Designing an antibody against a MarR family transcriptional regulator

The surface covered by the antibody in this study combined several helices of a MarR family transcriptional regulator with two short strands and the loops around them. It was rich in charged side chains of both signs, with prolines and other nonpolar residues among them. The binder was an Fv, the paired variable domains of a heavy chain and a light chain.

Target sequence: MNNETVSAEPQDGRDPFDDTLHRVLRLANHLNAPFATYLAHGYDISINEFRLLMLIGRHPRCASHELAEITGVNPMSISRAVAALQKHGRVTAARDPANKKRKPLVLTPEGERLYHAMRPQVDKVATYLVSRLGAEEVETLNRYLDVLVDTLQATDEEGQSLFLSFTRPE

Starting design: VH: EVQLLESGGGLVQPGGSLRLSCAVSGIRIRYYAMNWVRQAPGKGLEWIGIIEIFGSADYATWAKGRFTISRDNSKNTVYLQMNSLRAEDTAVYYCARNGYGGSSYNHLDLWGQGTLVTVSS VL: DIQMTQSPSSVSASVGDRVTITCQSSPSLYISYVSWYQQKPGKAPKLLIYETSKLQSGVPSRFSGSGSGTDFTLTISSLQPEDFATYYCGGYDAAEGYFTFGGGTKVEIK

Predicted structure:
């Protein structure tokens, strides 16, 4: 008799840390392609432009290299998306008087129009994603996610990635 | 629970300098832009400036040159350096977090208690 | 810099009244977003409304915001005793990186 008040036990051979990595990658995949493609087609904007438009809208006055750090995305891909957004009149470089070499990115009026047109759907997805969690659970989850990102970004005293050093093939 | 706690206020003479601190607990400030706002006694709120997550800052026009905002993510702390202080700088000084997940544009969703700075001979 | 002209500077009202506060930006904001704050004596300000009309978590639904272009409004649909406070609007210009508050509106017991 399999009166299942108990989950299948044991889940032999599963390392809970491997489970975490797999779950994060699976979550990212489920979020990434279908949602972004749907919105991009609806507003005649490429997927890469959509992602970066939403990122710049959320973090105005960040430079391209800072956006690459936030996202973990290849800097060349960020540069191409920025160039495309600039070509289409959606993004422009603002002035940074404190560092004239830094090029903070902001949305143009057209970029702002697109951002605000798409934001309600993005907000619905964000709300739905955590809709089965309580506020305290969401807060705890975000804290744990921050720790994981910090771990990946950790460096030694010489600025070398601890993640890459630890994981480098022998 | 997230808390912002300003400190370093007090009495300072005109022409003097003072550094305020905003110690943050419950979140890591590296993911948030942070603001300073002041309020003179009996007066309204006055935005001083913002420091972005990567350390660049923007200021109200009246604050440029005299006030500098900095952050130390390892200490989870934001600073306001005030130089060449004047009597009109007497105010309560607040730090405030820029809201995450809301507008890309500055909205101050969490505030500290404030610290009083008095500039008087 | 942006100027946020807030009116009235004060209003006398009774519990249950509808209170309307306005804020006007000059020059026009490139993005028509404002935020609204409540402040009680001796306390730090508290965010009520962001992005012109979105209610901050934990804020009662009697508070609402609206507006576009240069004209923005905070409405308290039925004033409660705890709503007697000073209210500020705030506007942001991302191109220049400036934020500014309105002059404030004190809501007082009639």
């Amino acid at each position: 008799m399999n009166n299942e008040t108990v989950s299948a036990e044991p889940q032999d051979g599963r390392d809970p840390f491997d489970d975490t990595l797999h779950r994060v990658l699976r979550l990212a995949n489920h979020l990434n392609a279908p949602f972004a493609t749907y919105l991009a087609h609806g507003y005649d904007i490429s997927i890469n432009e959509f992602r970066l438009l939403m990122l710049i809208g959320r973090h105005p006055r960040c430079a391209s290299h800072e956006l690459a750090e936030i996202t973990g995305v290849n800097p060349m891909s960020i540069s191409r998306a920025v160039a495309a957004l600039q070509k289409h009149g959606r993004v422009t470089a603002a002035r940074d008087p404190a560092n004239k070499k830094r090029k903070p990115l902001v949305l143009t009026p057209e970029g702002e129009r697109l951002y605000h047109a798409m934001r309600p759907q993005v907000d619905k997805v964000a709300t739905y994603l955590v809709s089965r969690l309580g506020a305290e659970e969401v807060e705890t989850l975000n804290r744990y996610l921050d720790v994981l990102v910090d771990t990946l970004q950790a460096t030694d005293e010489e600025g070398q990635s601890l993640f890459l050093s630890f994981t480098r093939p022998e | 629970e997230v808390q912002l706690l300003e400190s370093g206020g007090g009495l300072v003479q005109p022409g003097g300098s003072l550094r305020l601190s905003c110690a943050v607990s419950g979140i890591r400030i590296r993911y948030y832009a942070m603001n300073w706002v002041r309020q003179a006694p009996g007066k309204g709120l006055e935005w001083i400036g913002i420091i972005e997550i990567f350390g660049s800052a923007d200021y109200a026009t009246w604050a440029k040159g005299r006030f500098t905002i900095s952050r130390d993510n390892s200490k989870n702390t934001v600073y306001l350096q005030m130089n060449s202080l004047r009597a009109e700088d007497t105010a309560v000084y607040y730090c405030a977090r820029n809201g995450y997940g809301g507008s890309s544009y500055n909205h101050l969703d969490l505030w500290g208690q404030g610290t009083l700075v008095t500039v008087s001979s | 810099d942006i100027q946020m002209t807030q009116s009235p500077s004060s209003v006398s009202a009774s519990v249950g009244d509808r209170v309307t506060i306005t804020c006007q930006s000059s020059p026009s904001l490139y993005i028509s977003y404002v935020s609204w704050y409540q402040q009680k004596p001796g306390k730090a300000p508290k965010l009520l409304i962001y992005e012109t009309s979105k209610l901050q978590s934990g804020v009662p639904s009697r508070f609402s915001g609206s507006g576009s272009g240069t004209d923005f409004t905070l409405t308290i649909s039925s004033l409660q005793p705890e709503d007697f406070a000073t209210y500020y609007c705030g506007g942001y210009d991302a191109a220049e990186g400036y934020f500014t508050f309105g002059g404030g509106t004190k809501v007082e017991i009639k």

None of these antibodies was made or assayed; all structures and effects on binding are computed predictions. Residues are numbered sequentially along each chain, not by an antibody numbering scheme. Each mutant was built from the working design, the best one up to that point, and compared with it.

1. Heavy-chain G102L, in CDR-H3, was predicted to be damaging. The glycine had only grazed target Tyr115 and Arg119, and with leucine there the antibody could not be placed reliably on the target. Glycine needs little room and allows backbone angles that other residues resist, so leucine may have crowded or reshaped the loop. The starting sequence remained the working design.

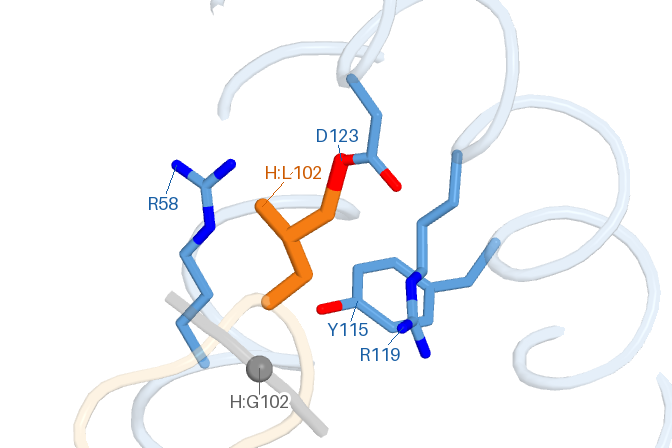
Heavy-chain G102L beside target Tyr115 and Arg119, with the old side chain in gray, the new one in orange and target residues in blue. Dashes in these pictures mark polar contacts in a single prediction; the text counts only contacts that most of the models share.

2. Light-chain A95I, in CDR-L3, was predicted to be advantageous. The alanine had hydrogen-bonded to target Arg61 through its backbone. Isoleucine kept that bond and added packing against target Ala94, although heavy-chain Ser104 lost its contact with target Pro60. The larger nonpolar side chain probably covered a patch that alanine could not reach. This mutation entered the working design.

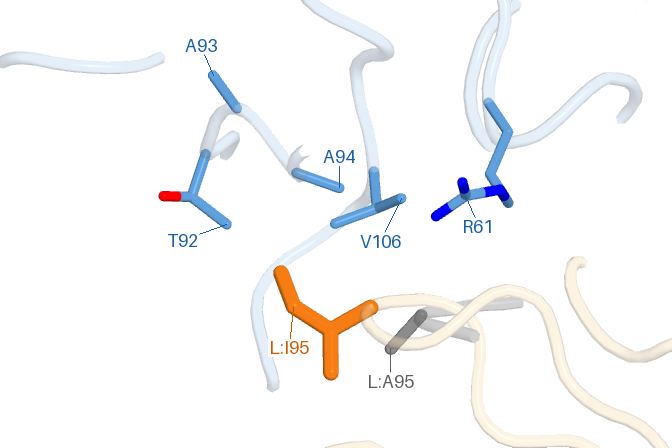
Light-chain A95I with target Arg61, Ala94 and Val106.

3. At the next position in CDR-L3, light-chain E96T was predicted to be tolerated, with no real gain or loss. Glutamate had lain at the fringe of target Arg61, and threonine only brushed target Arg61, Arg95 and Pro97. Elsewhere, target His116 gained a hydrogen bond from light-chain Glu51 and lost the packing of light-chain Tyr33. One marginal contact seemed to have replaced another, and Glu96 was retained.

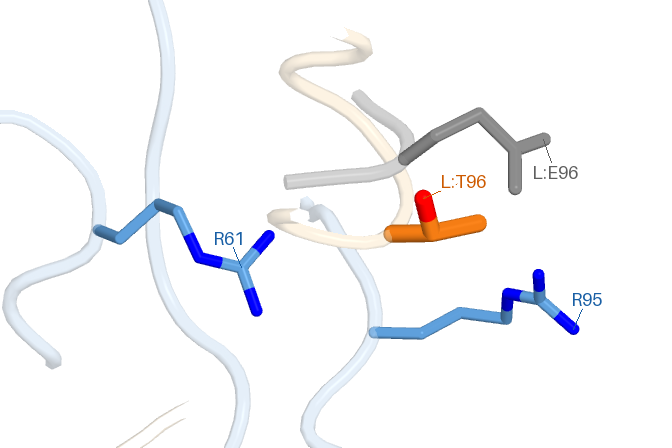
Light-chain E96T near target Arg61 and Arg95.

4. The prediction for light-chain A94R, also in CDR-L3, was advantageous. Arginine preserved the alanine's backbone hydrogen bond to target Arg61 and its packing on target Val106, while adding a hydrogen bond to the backbone of target Leu107 and a salt bridge with target Glu112. Nearby, light-chain Tyr30 gained packing on target Val106, and light-chain Ser32 a hydrogen bond to target Glu112. Arginine's long stem and charged tip plausibly suited a site offering nonpolar surface, a backbone acceptor and an acid together. The working design now carried A95I and A94R.

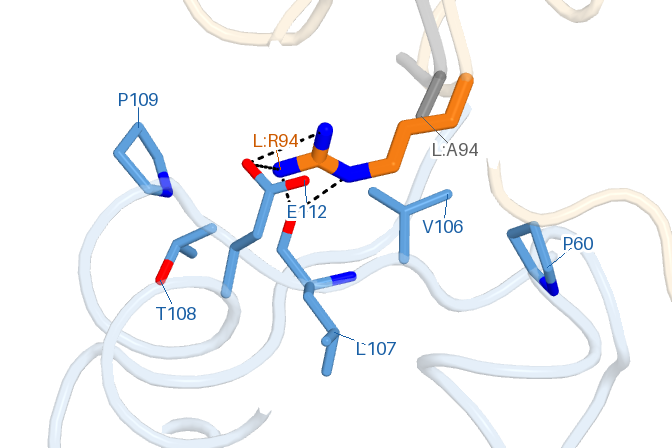
Light-chain A94R among target Val106, Leu107 and Glu112.

5. Light-chain Y30F, in CDR-L1, was predicted to be severely damaging. The tyrosine had rested against target Thr92, Val106 and Pro109, whereas the phenylalanine mutant gave no dependable binding arrangement. Only a hydroxyl separates these side chains, and no hydrogen bond to the target had been seen for it, so the contacts did not explain so large an effect. Tyrosine stayed.

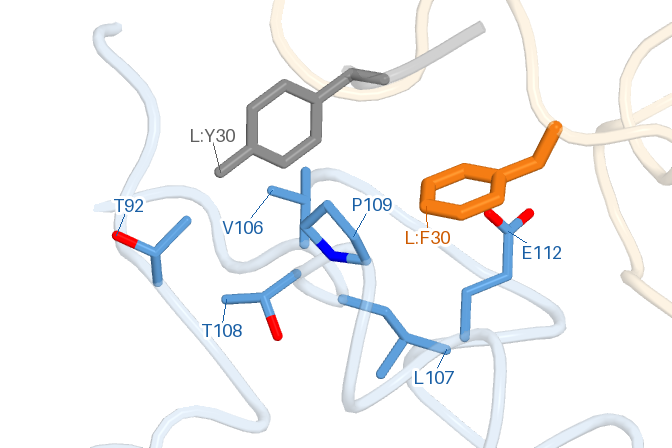
Light-chain Y30F, with the mutant overlaid on the working design's pose, near target Thr92, Val106 and Pro109.

6. Light-chain E96T, now made alongside Arg94, was predicted to be highly damaging. Glutamate had again been only loosely near target Arg61, and threonine made no stable contact. The antibody shifted: light-chain Tyr30 left target Thr92, Val106 and Pro109 for His116, and new hydrogen bonds joined light-chain Ser32 to target His116 and heavy-chain Tyr31 to target Asp150. The glutamate's own contacts could not account for this, but the comparison with mutant 3 showed that a mutation's predicted effect can depend on its neighbors. The mutant was discarded.

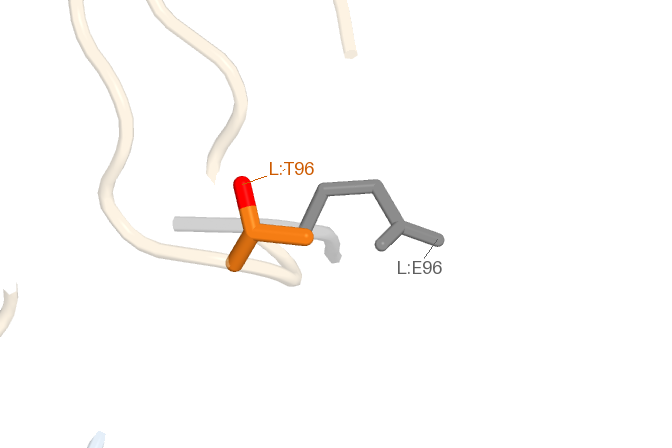
Light-chain E96T, with the working design overlaid on the mutant's pose and no target residue near enough to be drawn.

7. A strongly damaging effect was predicted for light-chain Y30N. Asparagine held no lasting contact where tyrosine had covered target Thr92, Val106 and Pro109. CDR-L3 also loosened, as light-chain Arg94 lost its contacts with target Arg61 and Val106, and light-chain Ile95 lost target Ala94. Neither a small polar group nor the bare ring of mutant 5 had replaced tyrosine, suggesting that the site needed the whole side chain. The working design was unchanged.

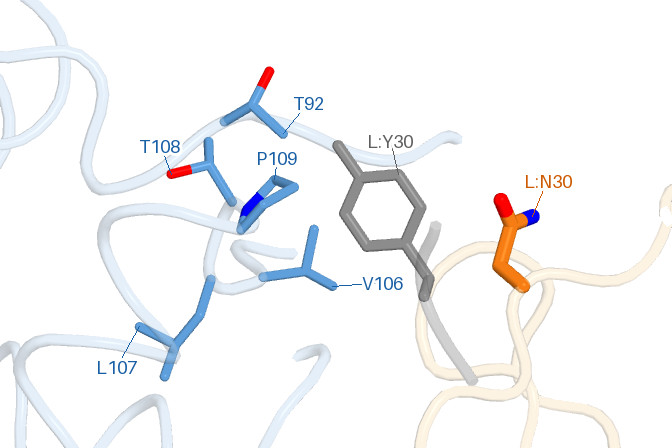
Light-chain Y30N beside target Thr92, Val106 and Pro109.

8. Heavy-chain Y31W, in CDR-H1, was predicted to be tolerated, performing about as well as the working design. Tyrosine had packed against target Asp146. Tryptophan did the same, hydrogen-bonded to it and also reached target Ile70. The position evidently had room for a larger aromatic group, but the additional contacts brought no clear benefit, and the mutation was not carried forward.

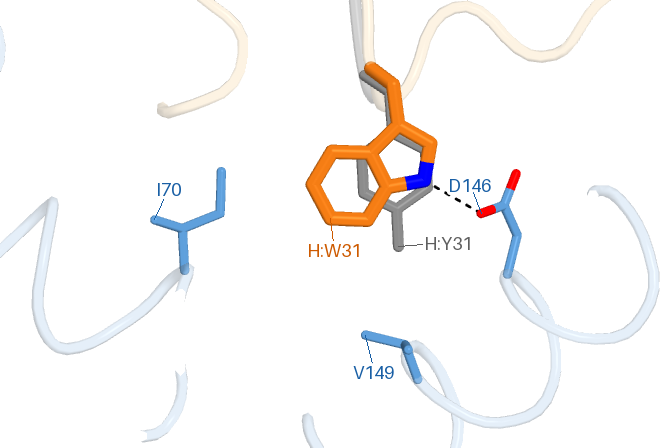
Heavy-chain Y31W with target Ile70 and Asp146.

9. In CDR-L2, light-chain E51Q was predicted to be very damaging. Glutamate had formed a salt bridge with target Arg119, and the glutamine mutant had no trustworthy position on the target. Because glutamine keeps nearly the same size and shape, the lost negative charge was the likeliest cause. Glu51 was kept.

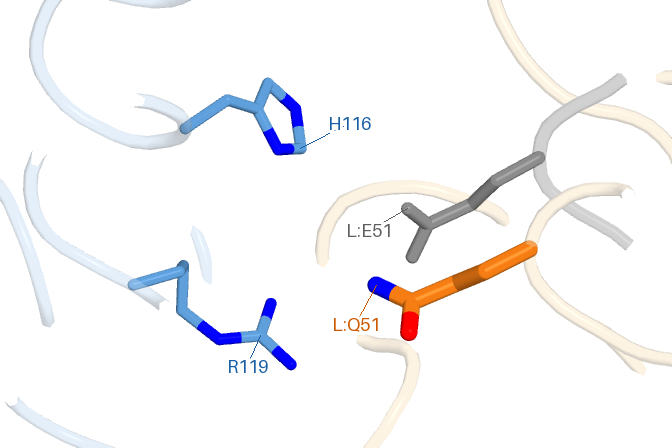
Light-chain E51Q near target His116 and Arg119.

10. Heavy-chain S56R, in CDR-H2, was predicted to be advantageous. Serine had hydrogen-bonded to target Arg102. Arginine instead packed against that residue and formed a salt bridge with target Asp96. Two positive charges now lay close together, but the new ion pair may have outweighed their repulsion, and the flat ends of arginines can stack. Farther away, heavy-chain Arg30 gained packing on target Asp146, and light-chain Glu96 a salt bridge with target Arg95. S56R joined the working design.

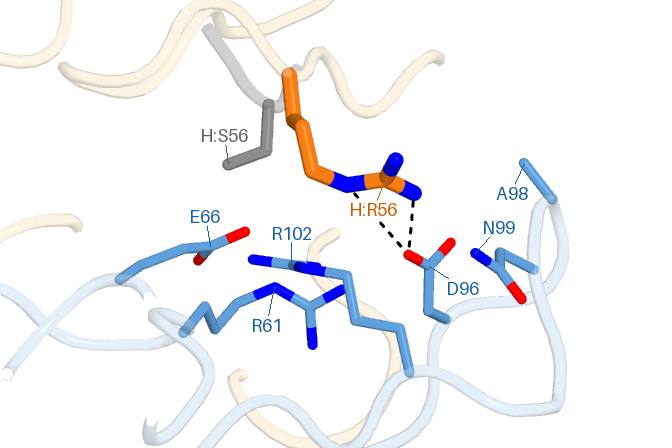
Heavy-chain S56R with target Asp96 and Arg102.

11. On this background, light-chain E96T was predicted to be severely damaging. Glutamate now packed and paired with target Arg95, whereas threonine merely skimmed target Arg61. The antibody moved, and among other changes heavy-chain Arg28 lost a salt bridge with target Asp146 and light-chain Tyr30 lost target Thr92. Losing the Arg95 pairing may have contributed, but mutant 6 had suffered without any such bridge to lose. Both backgrounds contained light-chain Arg94, so the glutamate may also have helped balance that loop's charge. It remained in place.

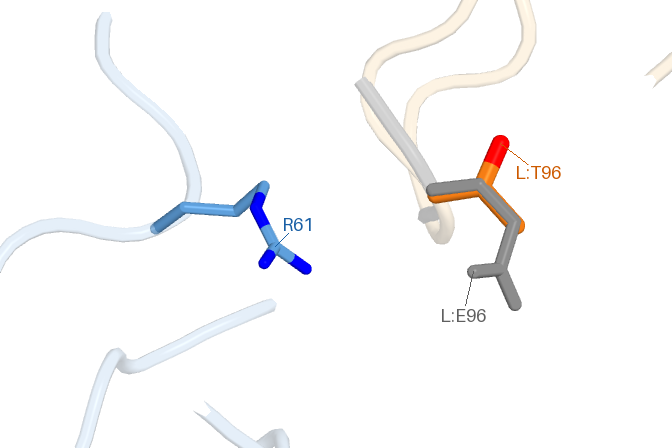
Light-chain E96T near target Arg61, with the working design overlaid on the mutant's pose.

12. For light-chain I31T, in CDR-L1, the prediction was strongly damaging. Isoleucine had packed against target Pro109 and Glu112, while threonine had no persistent partner. The antibody settled differently, with heavy-chain Arg28 and Arg30 losing contacts with target Asp146 and heavy-chain Ile53 leaving target His59; new contacts from heavy-chain Arg30 and Tyr31 did not compensate. Threonine is branched like isoleucine but smaller and more polar, so nonpolar bulk probably mattered here. The mutation was dropped.

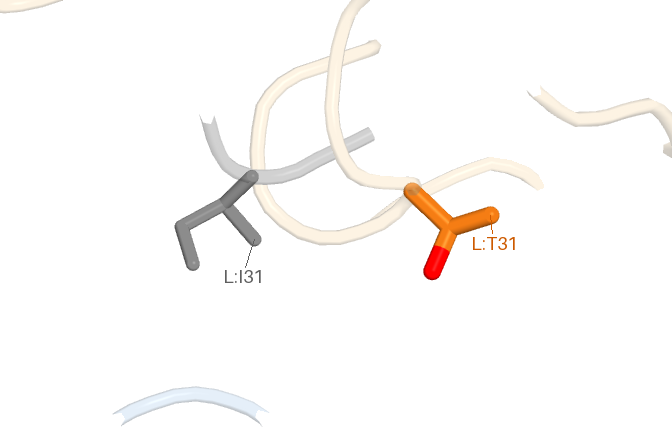
Light-chain I31T, with the working design overlaid on the mutant's pose and no target residue within drawing range.

13. Light-chain Y30F, made with heavy-chain Arg56 present, was again predicted to be highly damaging. Tyrosine had packed on target Thr92, Thr108 and Pro109. Phenylalanine kept Pro109 but exchanged the two threonines for target Glu112. Among the other changes, light-chain Tyr33 lost its hydrogen bond to target His116, and heavy-chain Arg28 its salt bridge with target Asp146. The hydroxyl may have helped seat the ring against this partly polar patch, an idea consistent with mutants 5 and 7. Tyrosine was retained.

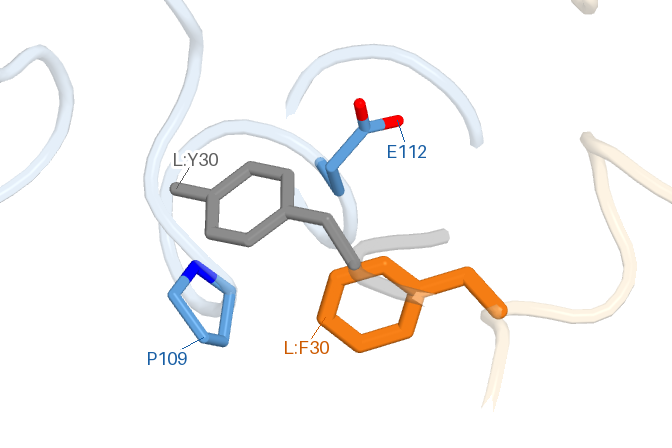
Light-chain Y30F beside target Pro109 and Glu112, with the working design overlaid on the mutant's pose.

14. Heavy-chain D58Y, in CDR-H2, was predicted to be very damaging. Aspartate had made a salt bridge with target Arg61, the residue also held by the backbone of CDR-L3. With tyrosine, no convincing complex emerged. The mutation removed a charge and added bulk at once, and either could have disturbed this meeting point of the two chains. Asp58 stayed.

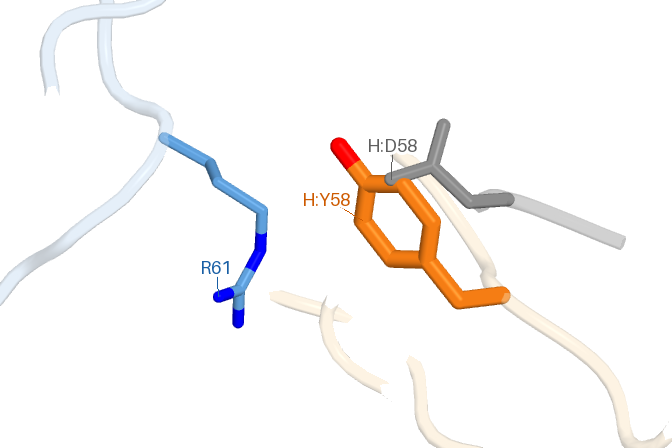
Heavy-chain D58Y next to target Arg61.

15. A severely damaging outcome was predicted for heavy-chain R30Y, in CDR-H1. Arginine had packed on target Asp146 and formed a salt bridge with target Asp150. Tyrosine made only glancing contact with target Asp146. This acidic stretch of helix appeared to favor a flexible, positive side chain over a neutral ring, and the working design kept its arginine.

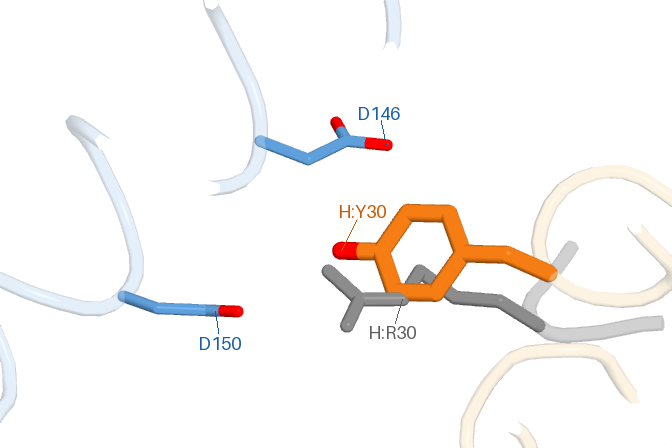
Heavy-chain R30Y with target Asp146 and Asp150.

16. Heavy-chain F54E, in CDR-H2, was predicted to be strongly damaging. Phenylalanine had lain across target Cys62, Glu66 and Ile70. Glutamate scarcely reached target Cys62, and light-chain Tyr33 also lost its hydrogen bond to target His116. The mutation probably cost nonpolar packing while bringing a negative charge toward target Glu66 and Glu69. It was not adopted.

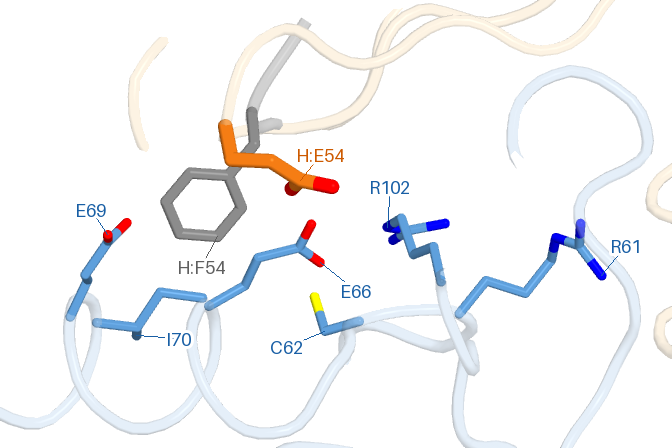
Heavy-chain F54E among target Cys62, Glu66, Glu69 and Ile70.

The best design overall was mutant 10, which combined light-chain A95I and A94R with heavy-chain S56R. It was predicted to be far better than the starting antibody, although confidence in its modelled interface was only moderate.

Final design: VH: EVQLLESGGGLVQPGGSLRLSCAVSGIRIRYYAMNWVRQAPGKGLEWIGIIEIFGRADYATWAKGRFTISRDNSKNTVYLQMNSLRAEDTAVYYCARNGYGGSSYNHLDLWGQGTLVTVSS VL: DIQMTQSPSSVSASVGDRVTITCQSSPSLYISYVSWYQQKPGKAPKLLIYETSKLQSGVPSRFSGSGSGTDFTLTISSLQPEDFATYYCGGYDRIEGYFTFGGGTKVEIK

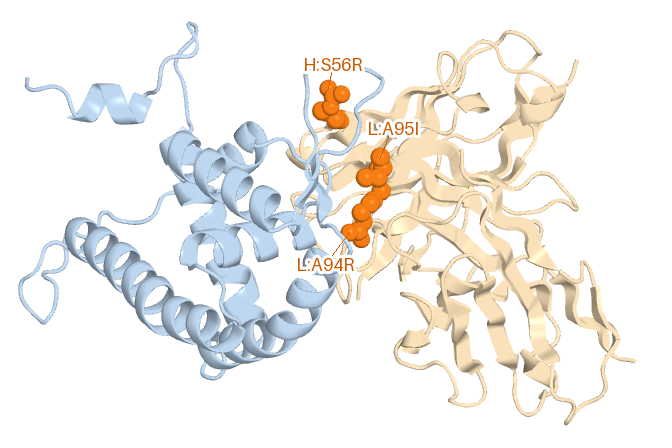
The whole final complex, with the target in pale blue, the antibody in pale orange and the side chains that differ from the start as orange spheres.

Taken together, the predictions favored a binder that met this target's charges with opposite ones. Arginine suited light-chain position 94 against target Glu112, heavy-chain position 56 against target Asp96, and heavy-chain position 30 against target Asp146 and Asp150. Acids suited heavy-chain position 58 against target Arg61 and light-chain position 96 near target Arg95. Glutamate was also preferred at light-chain position 51, though its partner in the final model was target His116 rather than Arg119.

Between these charges, the predictions favored well-fitted packing: heavy-chain Phe54 on target Cys62, Glu66 and Ile70; light-chain Tyr30, with its hydroxyl, and Ile31 around target Pro109; and light-chain Ile95 on target Ala94, with the CDR-L3 backbone bonded to target Arg61. Heavy-chain position 31 accepted either tyrosine or tryptophan. The changes to avoid, by these predictions, were neutralizing the paired charges, making the packing residues smaller or more polar, and putting a bulky side chain in place of heavy-chain Gly102.